Engineer: What surface does the binder cover on this target, a nucleotidyltransferase from Actinomycetota?

Analyst: A largely hydrophobic patch of helix, loops and a short strand, with acidic residues at its edges. The structures, and every rise, fall or tie in binding, are computed estimates rather than measurements.

Engineer: Here is the target: MIELDLPRLLAALHAGGVDYVVIGGIAAVFHGSPFPTEDLDITPEADQDNLERLAGALRGLNARIRTEGVPEGVPLPCDGASLAAAETWNLVTDAGDVDLSLRPSGTAGYPDLLRAAVATDLYDSPVLIASLGDVIRSKQAANRPKDQRILPTLRELLAQRPPPRPR

And the starting binder: MDPRLAMYAYFVNQAEEYVAYLKRQVEKAGDGPGAERLRRKYRLYLIHLDLLRNLYRTREREVERERQ

A model of the two together, with the target as the first chain:
């Protein structure tokens, strides 16, 4: 198992000009979740040019499909058209595990997540982090056993913030 | 400290305490059994601390802008 190198992953995505939102466990930890996570989950913009830029960054990281029983991974058809052909990709890279979700459960994907995303600089890379509300929305819709374990804590974190003003 | 930052400061402080604990465990383990696992965990929680510090700074800048 290759250890998560978050600075390297973010730098590669930034250098490739990739438009994406950080989701999942890293976004949850950013918002105060105590649950550890060892991979990076992202939602890239689904535009074909953006997915080709993402494919370029992933090739530079030697991305392969993460498969149970094959620790080195299986070859990835790493181009924009192939990445567009599935909703999710579970990858292993030289900088750790990366999961791609074009439309995380409960969301309409990048433009949906972008509305409330937090813009910040992390390791000298500009990055968009999904809001806590959207992390919760996605986990609630996915409703996996691990999501069920985490959600009460995430909801408590959200409840300690002022509610969003109505639009 | 502005009360709007208290929760974020708490997250950072908790993460700093745990990282300090892990650092001590790594030092005690030296090159012994399990030391590599401890070093990996320590480095992972350094990433977590970086994320929480980044959130604190982001909220701090927001609070400062609202005062101006």
């Amino acid at each position: 198992m290759i250890e998560l190198d978050l600075p390297r992953l973010l730098a590669a995505l930034h250098a490739g000009g990739v438009d994406y939102v950080v989701i999942g466990g890293i976004a949850a930890v950013f918002h105060g979740s105590p649950f550890p996570t060892e991979d990076l989950d992202i939602t890239p913009e689904a535009d074909q040019d953006n997915l080709e830029r993402l494919a370029g960054a992933l090739r530079g990281l030697n991305a392969r499909i993460r498969t149970e029983g094959v620790p080195e991974g299986v070859p990835l058809p790493c181009d924009g058209a192939s990445l567009a052909a599935a909703e999710t990709w579970n990858l292993v890279t030289d900088a750790g595990d990366v999961d791609l979700s074009l439309r995380p459960s409960g969301t309409a994907g990048y433009p949906d997540l972008l509305r409330a995303a937090v813009a910040t600089d992390l390791y000298d890379s500009p990055v968009l982090i999904a809001s806590l509300g959207d992390v919760i929305r996605s986990k609630q819709a996915a409703n996996r056993p691990k999501d069920q374990r985490i959600l009460p804590t995430l909801r408590e974190l959200l409840a300690q913030r002022p509610p969003p003003r109505p639009r | 400290m502005d009360p709007r930052l208290a929760m974020y400061a708490y997250f950072v402080n908790q993460a700093e305490e745990y990282v300090a604990y892990l650092k001590r465990q790594v030092e005690k383990a030296g090159d012994g059994p399990g030391a590599e696992r401890l070093r990996r965990k320590y480095r992972l929680y350094l990433i977590h601390l970086d994320l929480l510090r980044n959130l604190y700074r982001t909220r701090e800048r927001e609070v400062e802008r609202e005062r101006q």

What does L51->N do? That leucine, in the binder's second helix, rests against target I26, V29 and L122.

Analyst: Predicted affinity decreases sharply, and no reliable binding arrangement emerges. A polar amide probably suits this greasy site poorly.

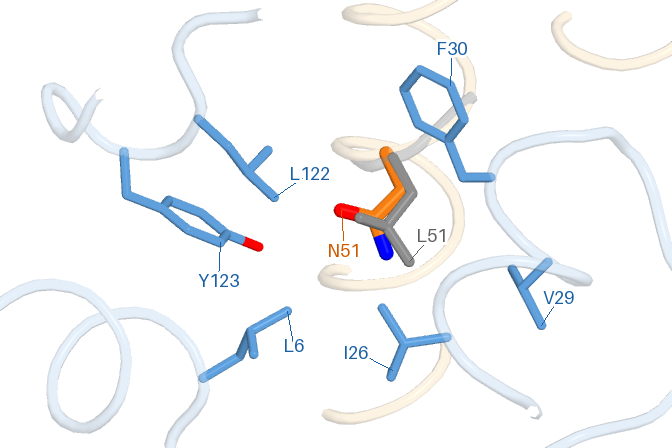
L51->N overlaid on the earlier pose near I26, V29 and L122, with the old side chain gray, the new orange and target residues blue. In every panel, a dashed line is a polar contact in that particular model; some don't hold up in repeat predictions, and the text doesn't count them.

Engineer: And D50->W + L51->F + L55->D? Binder D50 hydrogen-bonds to target Y123, L51 sits as before, and L55 touches target F30 and H31.

Analyst: Computed binding goes far down, again without a trustworthy pose. Added bulk or a buried charge could be responsible; this mutant cannot separate them.

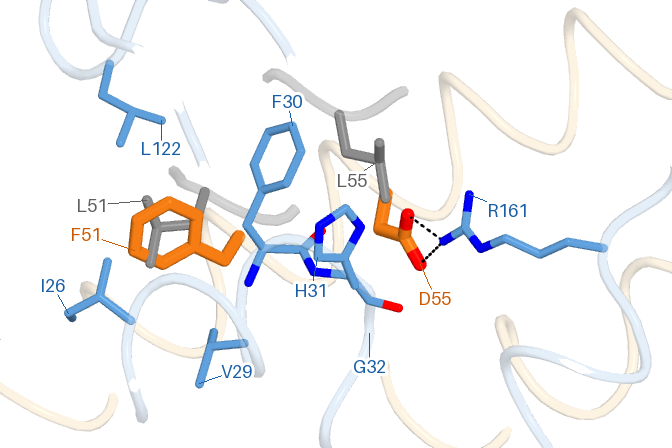
L51->F and L55->D with target V29, F30, H31 and L122.

Engineer: What about M7->F + Y45->W + N54->T? M7, in the first helix, touches target Q160, Y45 touches P36, and N54 meets F30 and L122 while hydrogen-bonding to T120 and the D121 backbone.

Analyst: Predicted affinity is higher, making this the current lead. F7 reaches target Q160, R161 and P162, W45 grazes P34, and T54 stays against F30, T120 and L122 without the hydrogen bonds. Broader packing may help, but no substitution alone earns the credit.

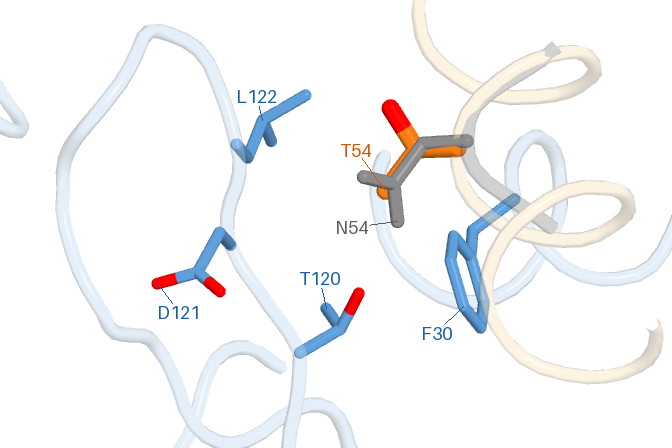
N54->T with target F30, T120, D121 and L122.

Engineer: On that lead, L55->F, where leucine contacts target F30 and H31?

Analyst: Computed binding goes down steeply. The ring adds target G32, but binder L51 loses F30, and F7 and Y8 lose P162. The extra bulk perhaps disturbs neighboring packing.

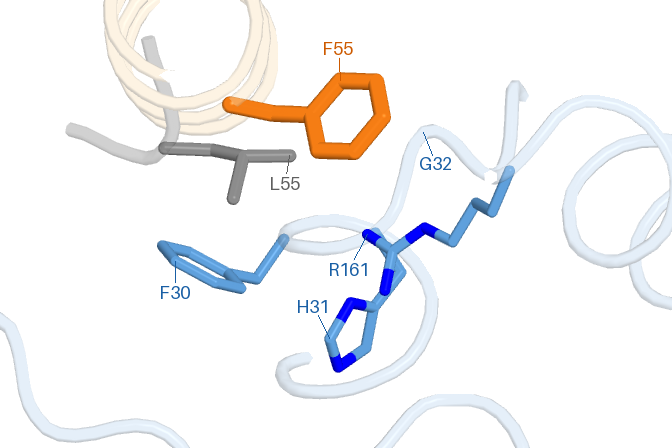
L55->F with target F30, H31 and G32.

Engineer: F11->L? This first-helix ring leans on target L157.

Analyst: Predicted affinity increases, and the mutant becomes the current lead. L11 only brushes target H31, G32 and L157, while binder F7 trades P162 for L157. Binder R59 also stops sitting near target R161, possibly easing repulsion between positive charges.

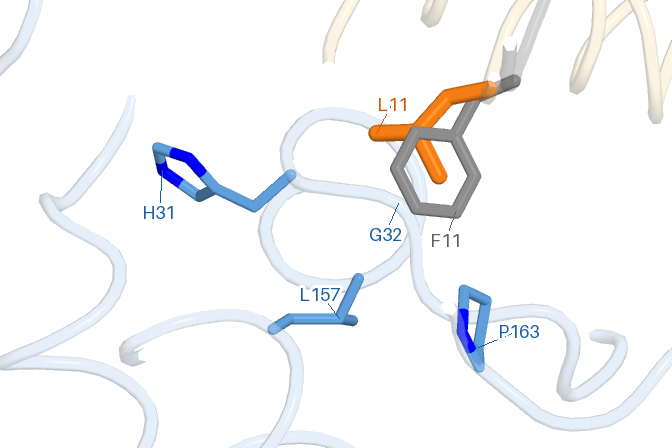
F11->L with target H31, G32 and L157.

Engineer: R4->M + F7->M? R4 has no lasting target contact; F7 lies against target L157 and Q160.

Analyst: Computed binding goes up, so both carry forward. The binder repositions, bringing M4 onto target F30 and M7 onto H31 and G32. Flexible, nonpolar methionines plausibly help the first helix settle there.

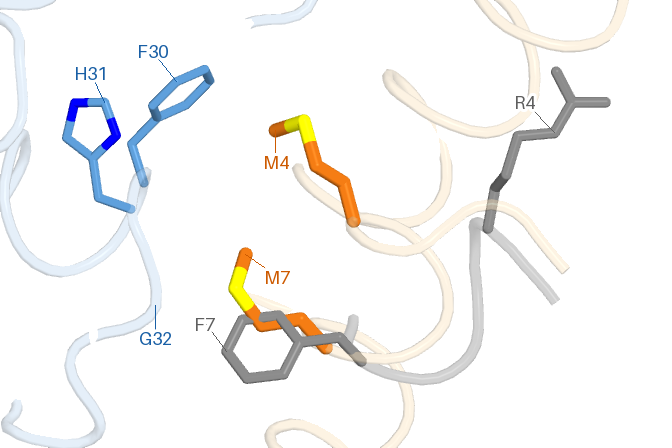
R4->M and F7->M with target F30, H31 and G32, the old binder overlaid on the new pose.

Engineer: Then M7->F + D50->F, replacing that H31 and G32 contact and the hydrogen bond to target Y123?

Analyst: Predicted affinity is much lower. The pose moves: F7 returns to target Q160, F50 meets L122 and Y123 without the bond, and binder M4 and Y8 leave F30. Either loss could matter.

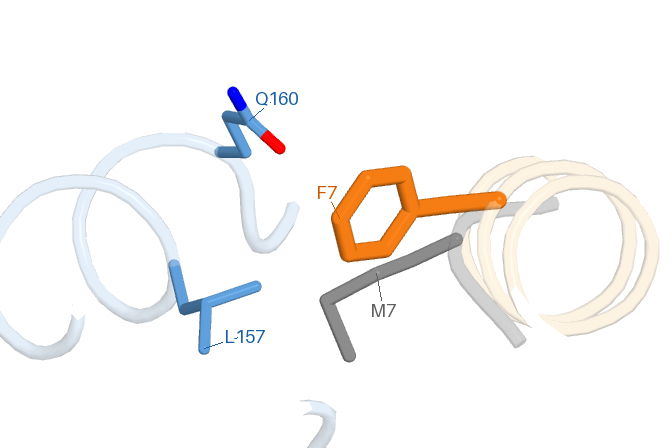
M7->F with target L157 and Q160, the old binder overlaid on the new pose.

Engineer: L51->I + R59->Q + E66->R? In the current lead, L51 touches target V29 and L122, and its backbone hydrogen-bonds to Y123. The others make no persistent contact.

Analyst: Computed binding goes down. I51 spreads across target L6, I26, V29, F30 and L122, Q59 stays free, and R66 skims R165. But the binder shifts, and its methionines leave F30, H31 and G32, which may outweigh the wider packing.

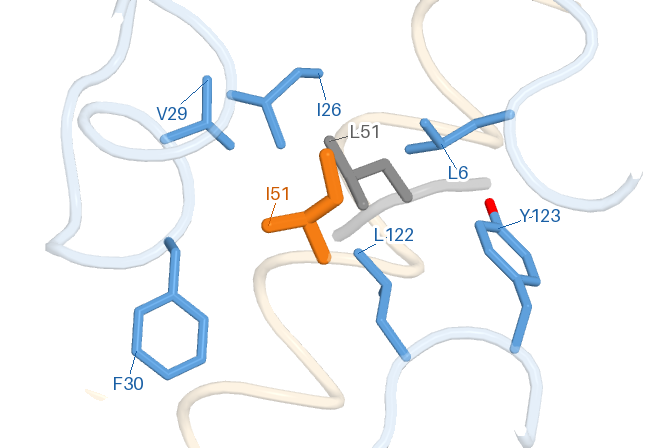
L51->I with target L6, I26, V29, F30 and L122.

Engineer: Y8->F + L11->Y + H48->Q? Y8 contacts target F30 and hydrogen-bonds to its backbone. L11 now touches G32 and P34. H48 meets V29 and P36 and bonds to the P34 backbone.

Analyst: Predicted affinity decreases. F8 keeps the F30 contact but lacks the bonding hydroxyl, and Q48 retains only P36. Y11 gains a hydrogen bond to the target's G32 backbone, apparently too little compensation.

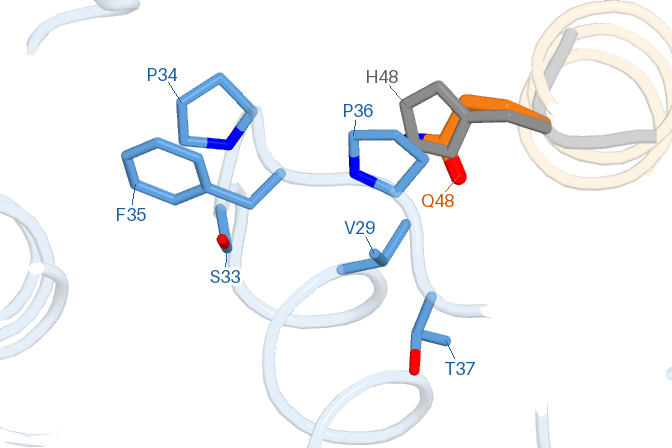
H48->Q with target V29, P34 and P36.

Engineer: Y8->W + T58->S + R59->I? Y8 holds target F30, T58 touches D121, and R59 is unengaged.

Analyst: Predicted affinity is lower. W8 covers target F30 and G32 without the hydrogen bond, neither S58 nor I59 holds a contact, and binder M4 and M7 lose theirs. The larger ring may crowd them out.

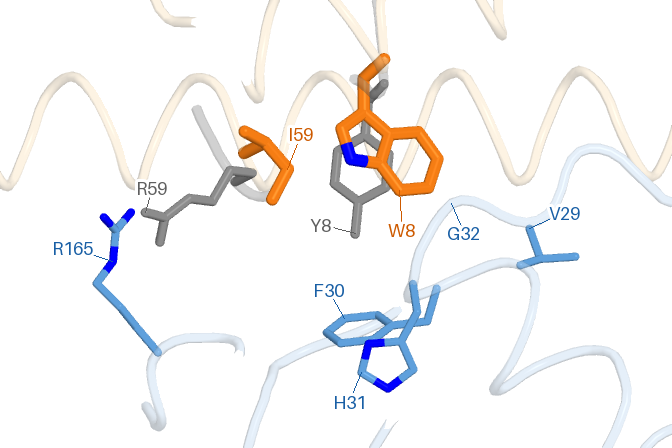
Y8->W and R59->I with target F30, H31, G32 and R165.

Engineer: I47->K + L52->R + R59->D? I47 grazes target E3 and L4, L52 grazes V29, and R59 remains free.

Analyst: Computed binding goes down. K47 stays peripheral and D59 unengaged. R52 bonds to the target's P34 backbone while binder H48 loses that bond, suggesting competition. Binder Y8 and L11 also lose packing.

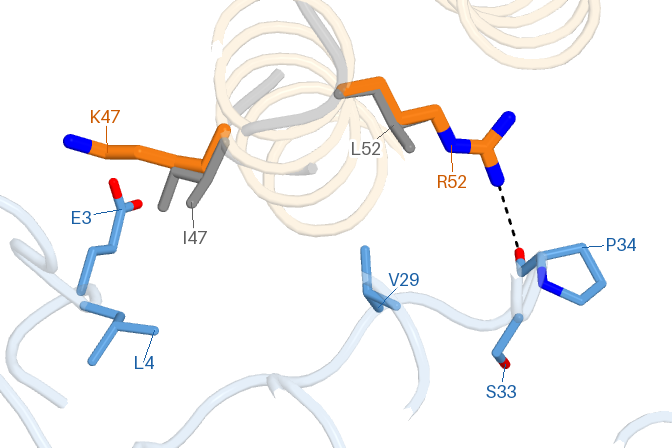
I47->K and L52->R with target E3, L4, V29 and P34.

Engineer: L11->V + H48->Y + L51->E? L11 and H48 flank target P34, and L51 sits against V29 and L122.

Analyst: Predicted affinity decreases greatly, with no dependable pose. Burying a carboxylate at 51 is a likely cause, consistent with the asparagine result, though the other substitutions may contribute.

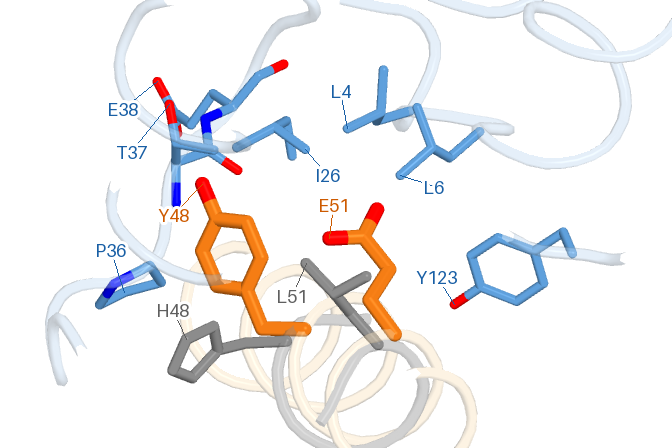
H48->Y and L51->E overlaid on the earlier pose near target L6, I26, P36 and Y123.

Engineer: D50->N + E66->R? D50 bonds to target Y123; E66 has no regular partner.

Analyst: Predicted affinity is essentially unchanged, so the current lead stays. N50 keeps the hydrogen bond and R66 stays unengaged. The charge at 50 seems dispensable.

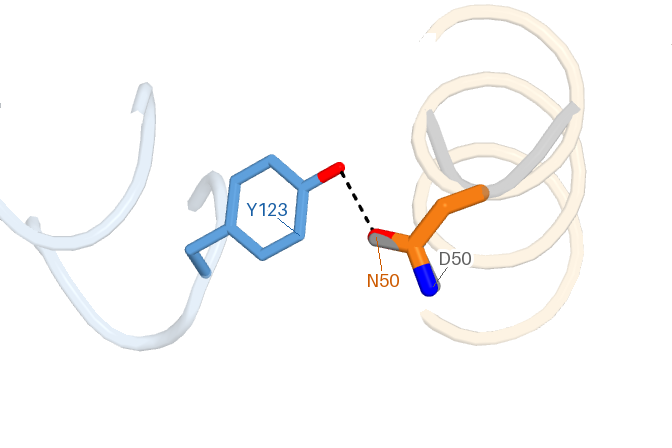
D50->N with target Y123.

Engineer: R40->L, where the arginine just brushes target M1?

Analyst: Computed binding holds about level, and the substitution is not kept. L40 makes no lasting contact, so this edge position probably contributes little.

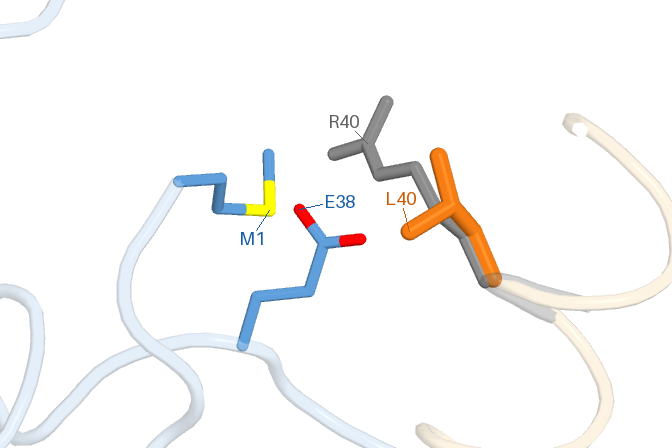
R40->L with target M1 and E38.

Engineer: D50->E, lengthening the side chain that bonds to target Y123?

Analyst: Predicted affinity is far lower. E50 touches Y123 without the hydrogen bond, the pose shifts, and the binder's methionines leave target F30, H31 and G32. With the charge unchanged, length looks like the problem.

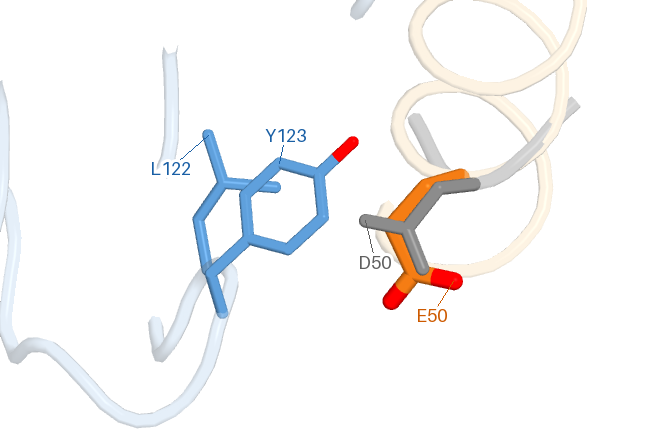
D50->E with target L122 and Y123, the old binder overlaid on the new pose.

Engineer: H48->W? The histidine contacts target V29 and P36 and bonds to the P34 backbone.

Analyst: Computed binding goes down heavily. W48 touches target V29, F35, P36 and T37, but the bond disappears, binder L44 loses P36 and T58 loses D121. Extra surface apparently cannot replace histidine's fit.

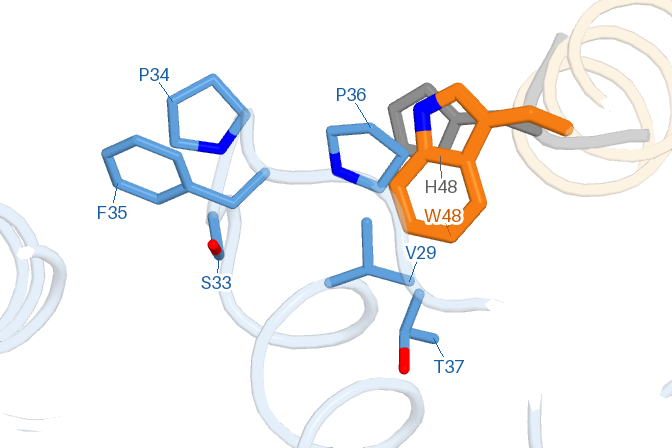
H48->W with target V29, P34, F35, P36 and T37.

Engineer: R43->Y + L44->I + R61->K? R43 forms a salt bridge with target E3, L44 touches P36 and E38, and R61 skims D124.

Analyst: Predicted affinity hardly moves, leaving the current lead in place. Y43 rests against E3, I44 keeps leucine's contacts, and K61 is free. The salt bridge appears replaceable.

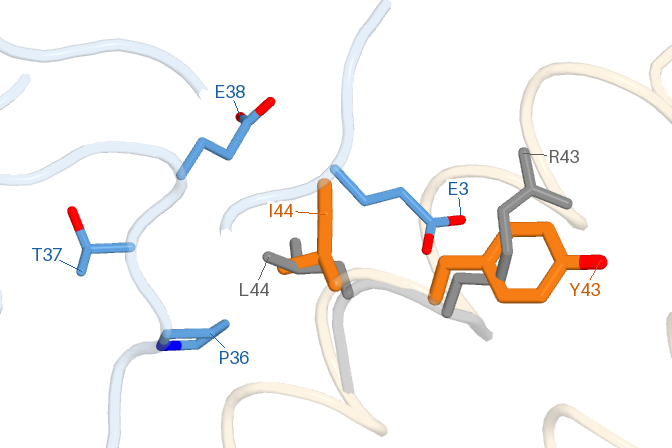
R43->Y and L44->I with target E3, P36 and E38.

Engineer: Which design is best overall?

Analyst: The current lead, with R4->M + F11->L + Y45->W + N54->T and position 7 back at methionine. Its modelled interface is confident and its predicted affinity far higher than at the start: MDPMLAMYAYLVNQAEEYVAYLKRQVEKAGDGPGAERLRRKYRLWLIHLDLLRTLYRTREREVERERQ

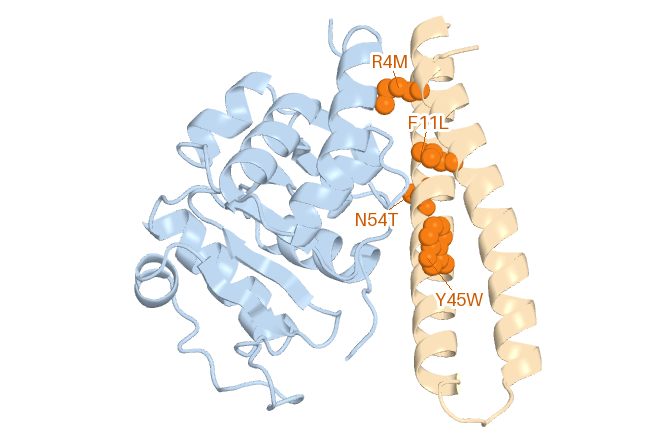
The final complex, with the target pale blue, the binder pale orange and side chains that differ from the start as orange spheres.

Engineer: What does this target want from a binder?

Analyst: The predictions favor leucines at binder positions 51 and 55, covering target V29, F30 and L122. Around them, they favor histidine at 48 bonding to the target's P34 backbone, and a short aspartate or asparagine at 50 bonding to Y123. On the first helix, they favor methionines at 4 and 7, tyrosine at 8 and leucine at 11, along target F30 to P34, though only the leucine is assessed alone. Binder positions 40, 43, 44 and 61 look more tolerant. The predictions argue against polar or charged residues at 51, bulkier rings at 48 or 55, a longer side chain at 50, and new contacts gained at the cost of the first helix's hold.